Substitutions in a minibinder against a nucleotidyltransferase domain protein

The target is a polymerase beta nucleotidyltransferase domain-containing protein: MIKIKFSKKQINLFKKLGIETIYLFGSHAQGNPNPLSDFDFGIVLANPEKYKEKTLDIYLKLYDIFTEILPKRYLSQRFKLREHEFDIVFLQFTPISFQFAVIKNGQVLYERDKENRLKYEEYVIKRKADLKYFHDLSFKRLLERIG

The starting binder has 94 residues: PSEEEILRRIEELIREARKGAGRSPDLAFVLLLAEFLKESLESRVDIVNLIFIQMQDYYYKNQVSDPEIVLRFKELKDLIIDVYQFLKAERERQ

The predicted pose of the binder on its target:
């Protein structure tokens, strides 16, 4: 498994960009590295609504960083597209069920503040549980109306 | 890449997505976003970040996994980035 470590300069940039946490997920997070496997990076922003219109700026800066730190064998040339064998995903703009999967199965690569990360993870877990409850409640209410 | 090259590539993606849009909601969505991207470029109304966010939300919500459809989403993402960089560079020259 390739260990990913960020320089102090890169960490300072994460702070300036409003990045709270970076997760690694996908096949490489499971300790089973393969040059043809995807590296997927999940990004948590300090204030997603503040940074909503800057996501592509942040994406491009992260793209440069991840291209620098990943060995060239993991930067596939099979696609004629600019895109490499990794994705950068802004987690707060994805469904709660996906965020839950990343926090449960992913590896933390960077956290600005551990307490903030734990609060984010608790929020996601709570929202995932609430979503299941609302589905169960809606089905029970439907059955009551029929009966 | 030039505006003309980017437009040609957007049109190609629109044509390819349209072939399958009647039988694939995923390809219909790629088509929709590609058409918005074309309009954003042609009219200079910059909604490219919104298109990017909508693409990511759809992709993960619907667990897109068919390799042919995944390719169309990767093509769309590459074009989103190209349009964004083109519009940004154009504004900075003025």
């Amino acid at each position: 498994m390739i260990k990913i470590k960020f320089s102090k300069k890169q960490i300072n940039l994460f702070k300036k960009l409003g990045i709270e946490t970076i997760y690694l997920f996908g096949s490489h997070a499971q300790g089973n590295p393969n040059p043809l496997s995807d590296f997927d990076f999940g990004i948590v922003l300090a204030n997603p609504e503040k940074y909503k219109e800057k996501t592509l700026d942040i994406y491009l800066k992260l793209y440069d960083i991840f291209t620098e730190i990943l060995p060239k064998r993991y930067l596939s040339q099979r696609f004629k597209l600019r895109e490499h064998e990794f994705d950068i995903v802004f987690l707060q703009f994805t469904p709660i069920s996906f965020q839950f999967a990343v926090i449960k199965n992913g590896q933390v690569l960077y956290e600005r503040d551990k307490e903030n990360r734990l609060k984010y993870e608790e929020y996601v877990i709570k929202r995932k549980a609430d979503l299941k409850y609302f589905h169960d409640l809606s089905f029970k209410r439907l059955l009551e109306r029929i009966g | 890449p030039s505006e003309e090259e980017i437009l040609r590539r957007i049109e190609e993606l629109i044509r390819e997505a349209r072939k399958g849009a009647g039988r694939s909601p995923d390809l219909a969505f790629v088509l929709l976003l590609a058409e918005f991207l074309k309009e954003s470029l042609e009219s200079r109304v910059d909604i490219v970040n919104l298109i990017f966010i909508q693409m990511q939300d759809y992709y993960y919500k619907n667990q897109v996994s068919d390799p042919e459809i995944v390719l169309r989403f990767k093509e769309l993402k590459d074009l989103i980035i190209d349009v964004y960089q083109f519009l940004k560079a154009e504004r900075e020259r003025q």

The site combines a helical stretch of the target, bearing Leu56, Asp57, Tyr59 and Leu60, with a strand from Asp87 to Phe90 and neighboring loops. The binder meets it with its third and fourth helices. Below, residues are the binder's unless assigned to the target. Each step modifies the current lead, initially the starting design. All structures and outcomes are computed predictions, untested by experiment.

The first step puts alanine in place of Asp78, which salt-bridges to target Arg82, and tryptophan in place of Ile81, which lies against target Tyr59 and Arg82. The pair comes out far behind in the prediction. No reliable binding arrangement emerges; tryptophan may be too bulky here, though its effect is not isolated.

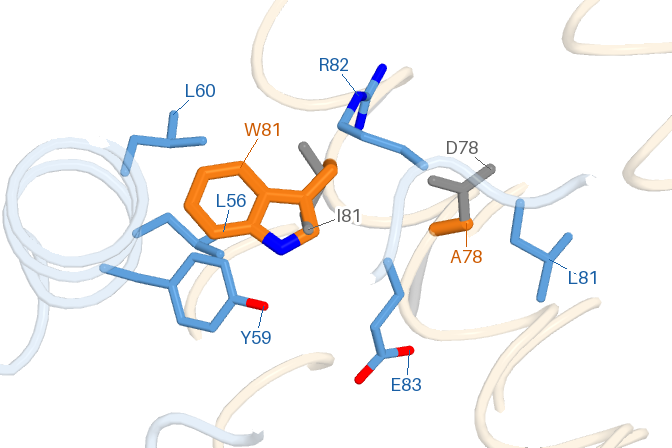
Trp81 and Ala78 are overlaid on the earlier pose near target Tyr59 and Arg82, with old side chains gray, new ones orange and target residues blue. The close-ups each come from a single predicted structure, whose polar contacts are dashed; only those that persist from model to model count as bonds in the text.

Next come isoleucine in place of Phe52, which touches target Leu56, Tyr59 and Phe90, and arginine in place of Tyr84, which meets target Leu56 and Leu60 and hydrogen-bonds to target Asp57. The calculation strongly disfavors them. The binder cannot be placed with confidence, perhaps because both rings covered nonpolar surface.

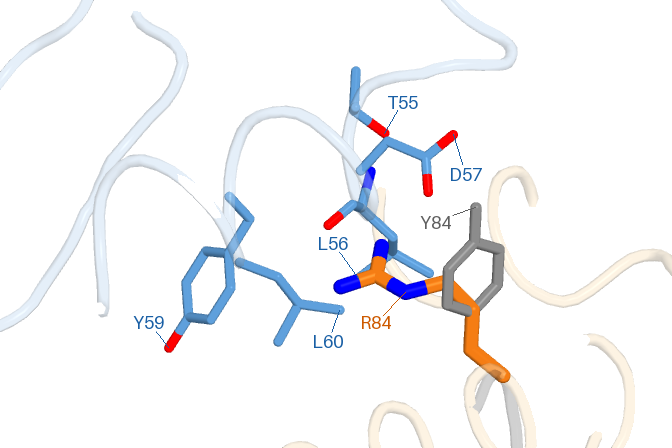
Arginine in place of Tyr84 is overlaid on the earlier pose beside target Leu56 and Asp57.

Arginine in place of Tyr84 is then paired with glutamine in place of Asp82, a salt-bridge partner of target Arg82. This is predicted to weaken binding greatly. Placement is again uncertain, and suspicion falls on the shared arginine, despite the opposite charge of target Asp57 nearby.

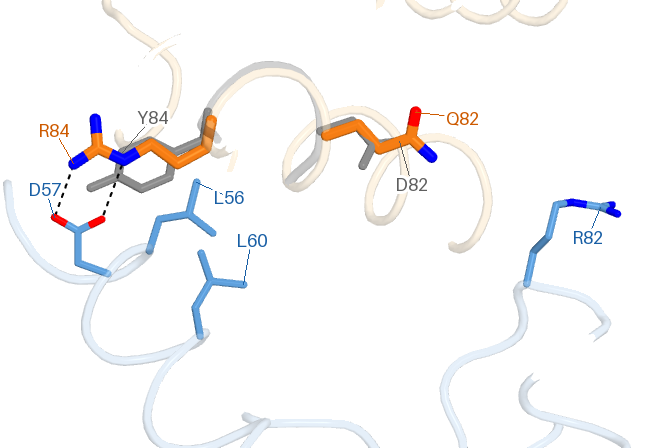
The new Arg84 and Gln82 appear with target Asp57 and Arg82.

The fourth step sets phenylalanine in place of Glu75, which touches target Leu81, and tyrosine in place of Ile81, beside target Tyr59 and Arg82. The variant underperforms in silico. Phe75 adds target Phe79 and Tyr81 adds target Leu56, but Phe52 loses target Tyr59 and Ile53 loses target Phe93. The new rings may disturb the third helix's fit.

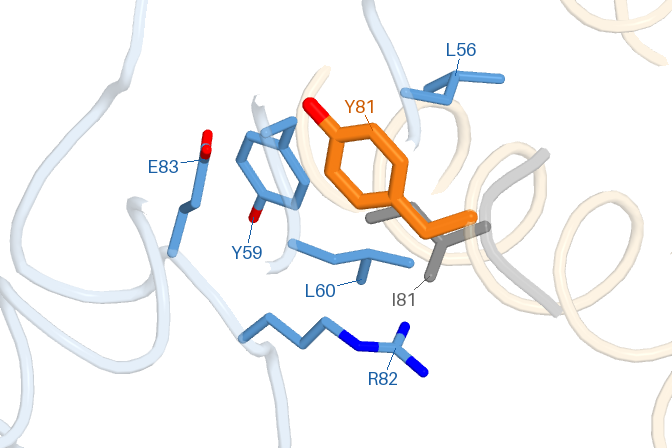
Tyrosine in place of Ile81 is shown with target Leu56, Tyr59 and Arg82.

Methionine in place of Pro1 and leucine in place of Ile51 alter positions without lasting target contact. The prediction is essentially unchanged, and neither is kept. The new residues also stay off the target, which probably explains the indifference.

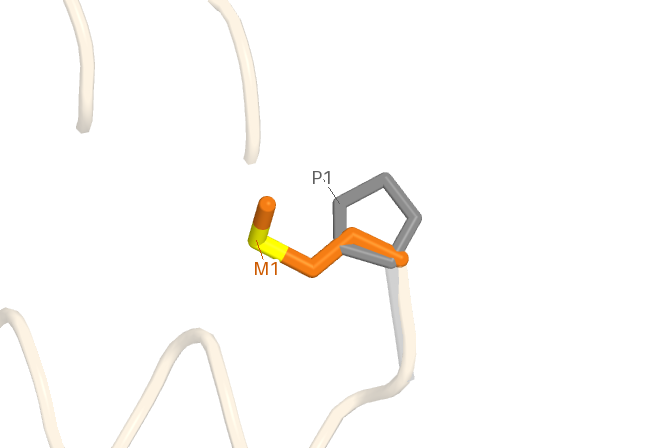
Methionine in place of Pro1 has no target residue near enough to draw.

The sixth step tries arginine in place of Lys61, which rests on target Pro95, and leucine in place of Tyr84, the partner of target Asp57. It is computed to be unfavorable. Arg61 preserves its contact, whereas Leu84 keeps only target Leu56, suggesting that the lost hydrogen bond and packing matter.

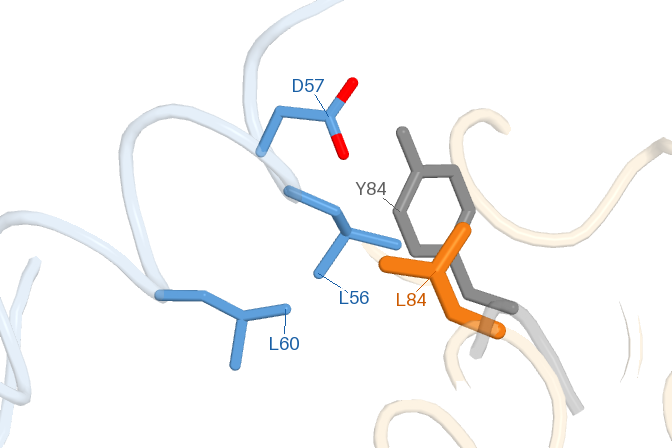
Leucine in place of Tyr84 appears with target Leu56, Asp57 and Leu60.

Three substitutions follow: tyrosine in place of Glu75, glutamate in place of Asp82 and tryptophan in place of Gln85. The originals touch target Leu81, Arg82 and Leu60, respectively. The trio comes out behind in the prediction. Trp85 retains its partner, but Tyr75 only grazes its own and Glu82 disengages. Ile81 slips from target Tyr59 to Leu60, and Tyr84 loses its hydrogen bond, possibly through crowding by tryptophan.

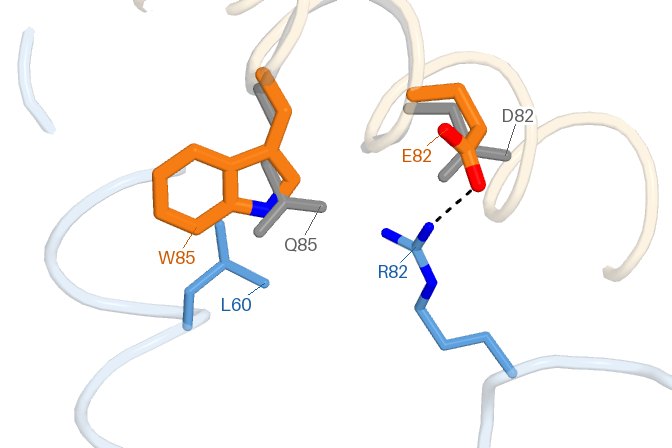
The new Trp85 and Glu82 are drawn with target Leu60 and Arg82.

The eighth step brings arginine in place of Ser43, away from the target; tyrosine in place of Asp57, which brushes the target's Phe93 to Pro95 loop; and histidine in place of Tyr84, against target Leu56, Asp57 and Leu60. The combination outperforms the start in silico and becomes the current lead. Arg43 stays uninvolved, Tyr57 lies on target Thr94 and Pro95, and His84 keeps target Leu56 and the hydrogen bond to target Asp57. Better coverage of the loop plausibly helps, although credit cannot be divided.

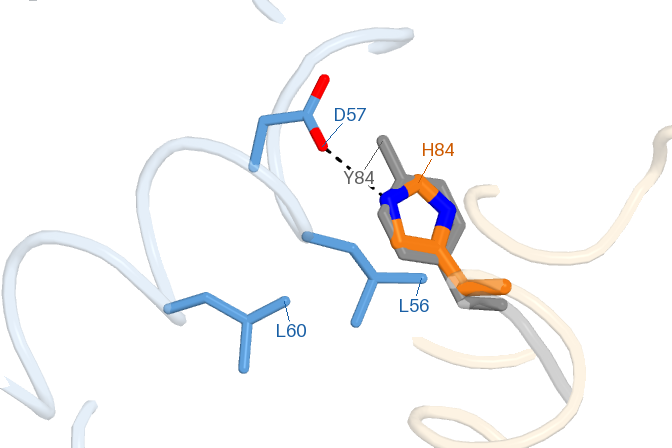
Histidine in place of Tyr84 is shown beside target Leu56, Asp57 and Leu60.

Next are isoleucine in place of Gln56, which hydrogen-bonds to the backbone of target Ile88 and Phe90, and arginine in place of Lys77, which pairs with target Glu83 and Asp87. They are predicted to weaken binding. Ile56 touches target Phe93 instead, and Arg77 holds only target Asp87. A hydrocarbon side chain cannot hydrogen-bond to a strand, which likely contributes.

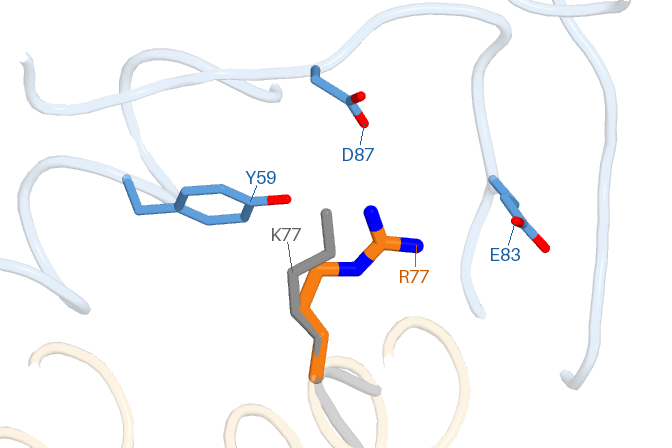
Arginine in place of Lys77 appears near target Glu83 and Asp87, with the old binder overlaid on the new pose.

The tenth step puts serine in place of Val48, which contacts target Leu56, and glutamate in place of Leu50, which contacts target Lys52. The calculation favors the pair, and both are kept. Ser48 only skims target Leu56, while Glu50 meets target Leu142. Elsewhere, Phe52 gains target Thr55 and Lys74 pairs with target Asp87, so a subtle resettling may be responsible, although other contacts lapse.

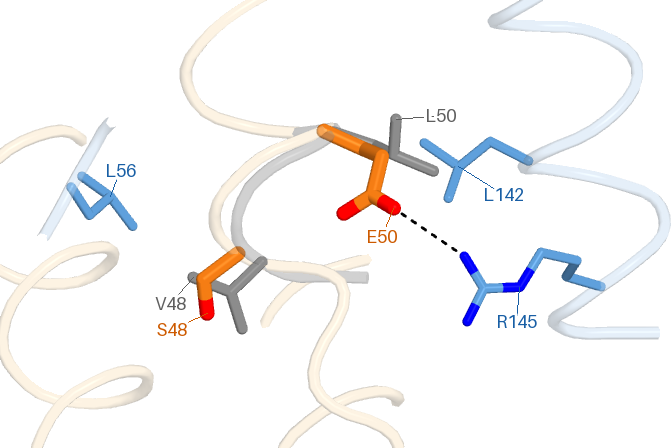
The new Glu50 and Ser48 appear with target Leu56, Leu142 and Arg145, with the old binder overlaid on the new pose.

Then come serine in place of Ile47, a loop residue touching target Leu142, and arginine in place of Asp78, by now only glancing off target His84. This variant comes out ahead in the prediction and becomes the current lead. Ser47 has no persistent partner and Arg78 scarcely reaches target Glu83, so the contacts do not explain the gain.

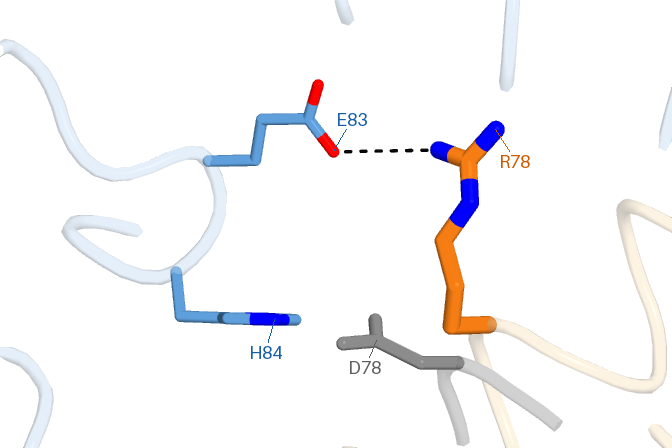
Arginine in place of Asp78 is drawn with target Glu83 and His84.

Tyrosine in place of Phe36 and phenylalanine in place of Leu71 change residues that do not consistently reach the target. The computed effect is about neutral, so the current lead stands. Neither larger side chain establishes a contact.

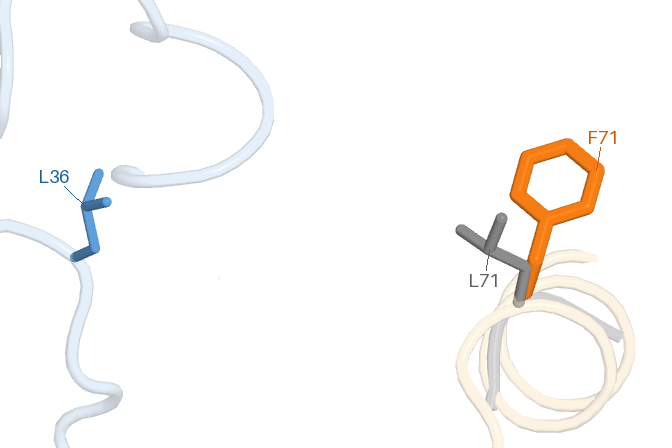
Phenylalanine in place of Leu71 is shown with target Leu36.

The thirteenth step tries aspartate in place of Asn49, which hydrogen-bonds to the backbone of target Glu53, Thr55 and Leu56, and glutamine in place of Lys77, now bonded to target Tyr59 and Asp87. The variant draws roughly level in silico and is set aside. The binder shifts; Asp49 loses the bond to target Glu53, and Gln77 hydrogen-bonds to target Tyr59 and Glu85. Retained and new bonds may cushion the losses.

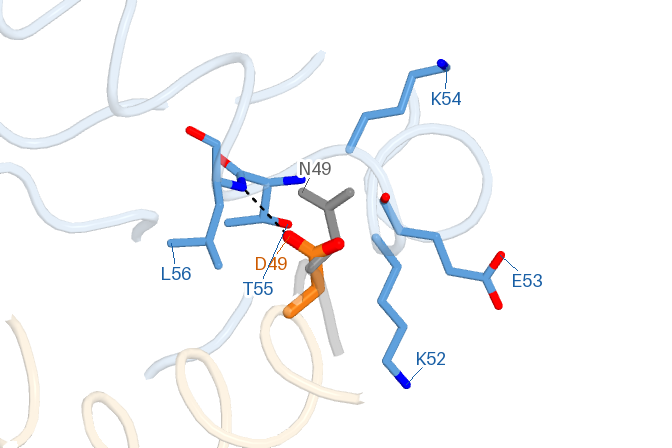
Aspartate in place of Asn49 appears alongside target Lys52 through Leu56.

Isoleucine in place of Leu32, outside the interface, accompanies tryptophan in place of Ile53, which sits against target Lys52 and Phe93. The calculation disfavors this pair. Trp53 keeps the same partners, but Phe52 loses target Thr55, hinting that the bulk unsettles its neighbor.

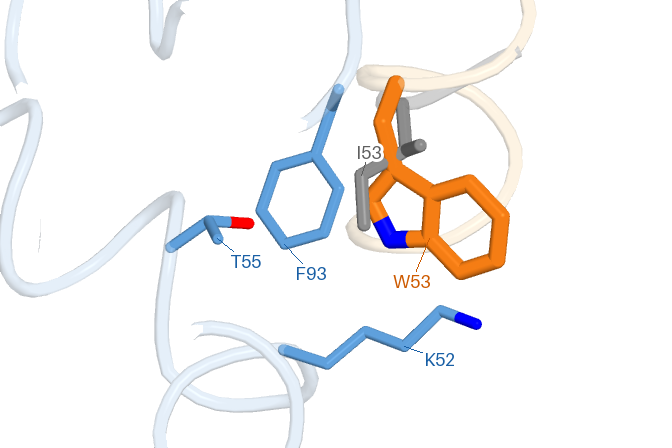
Tryptophan in place of Ile53 is drawn with target Lys52, Thr55 and Phe93.

Another step combines methionine in place of Phe29, clear of the target; tyrosine in place of Phe52, among target Thr55, Leu56, Tyr59 and Phe90; and threonine in place of Tyr57, on target Thr94 and Pro95. It is computed to be highly unfavorable. The binder moves, with Tyr52 and Thr57 hydrogen-bonding to the backbone of target Ile88 and Phe93, respectively. These bonds apparently fail to repay the packing both positions surrender.

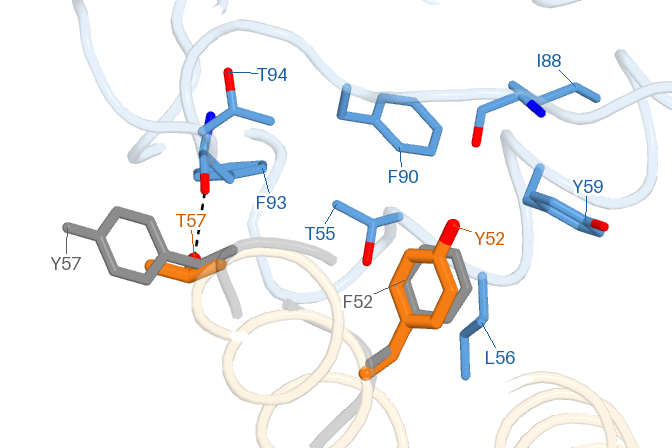
The new Tyr52 and Thr57 appear with target Tyr59, Ile88, Phe90 and Phe93.

The sixteenth step sets phenylalanine in place of Tyr57, on the same target loop; tyrosine in place of the noncontacting Leu71; and arginine in place of Lys74, now just brushing target Leu36 and His84. The prediction hardly moves, and none is retained. Phe57 keeps target Thr94 and Pro95, suggesting that the hydroxyl is dispensable. Arg74 rests on target His84 but nears the like-charged target Arg78, effects that may cancel.

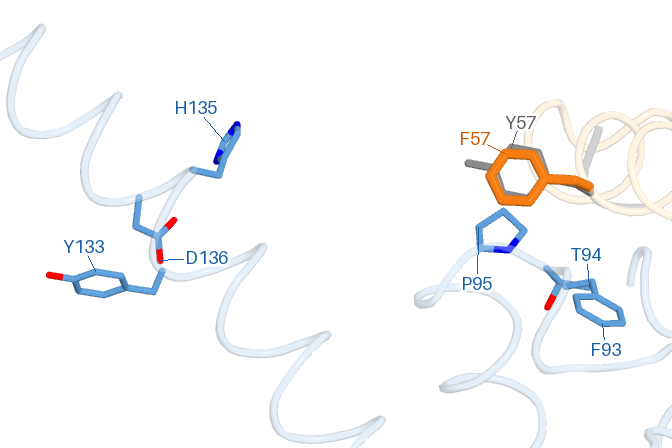
Phenylalanine in place of Tyr57 is shown with target Phe93, Thr94 and Pro95.

The best design is that of the eleventh step, carrying Arg43, Ser47, Ser48, Glu50, Tyr57, Arg78 and His84. It comes out far ahead of the start in the prediction, with a confidently modelled interface.

Its sequence is: PSEEEILRRIEELIREARKGAGRSPDLAFVLLLAEFLKESLERRVDSSNEIFIQMQYYYYKNQVSDPEIVLRFKELKRLIIDVHQFLKAERERQ

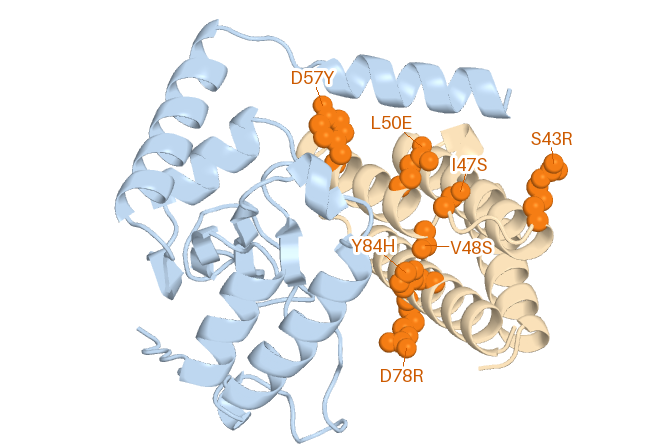
The final complex shows the target in pale blue and the binder in pale orange, with substituted side chains as orange spheres.

Against this target, the predictions favor a third helix that mixes backbone recognition with nonpolar packing. Asn49 and Gln56 supply hydrogen bonds to the target's backbone, while Phe52 and a compact Ile53 cover the surface around target Leu56, Phe90 and Phe93. An aromatic ring at 57 joins Lys61 on target Pro95, and Tyr60 meets target Val89 and Phe98.

On the fourth helix, the preferred pattern is a polar residue at 77, isoleucines at 80 and 81, and a hydrogen-bonding ring at 84, which shares target Asp57 with Lys88. Since substitutions came in groups, the cautions are inferences: the predictions argue against large rings at 53, 81 and 85, arginine or leucine at 84, a nonpolar residue at 56, and isoleucine or tyrosine in place of Phe52.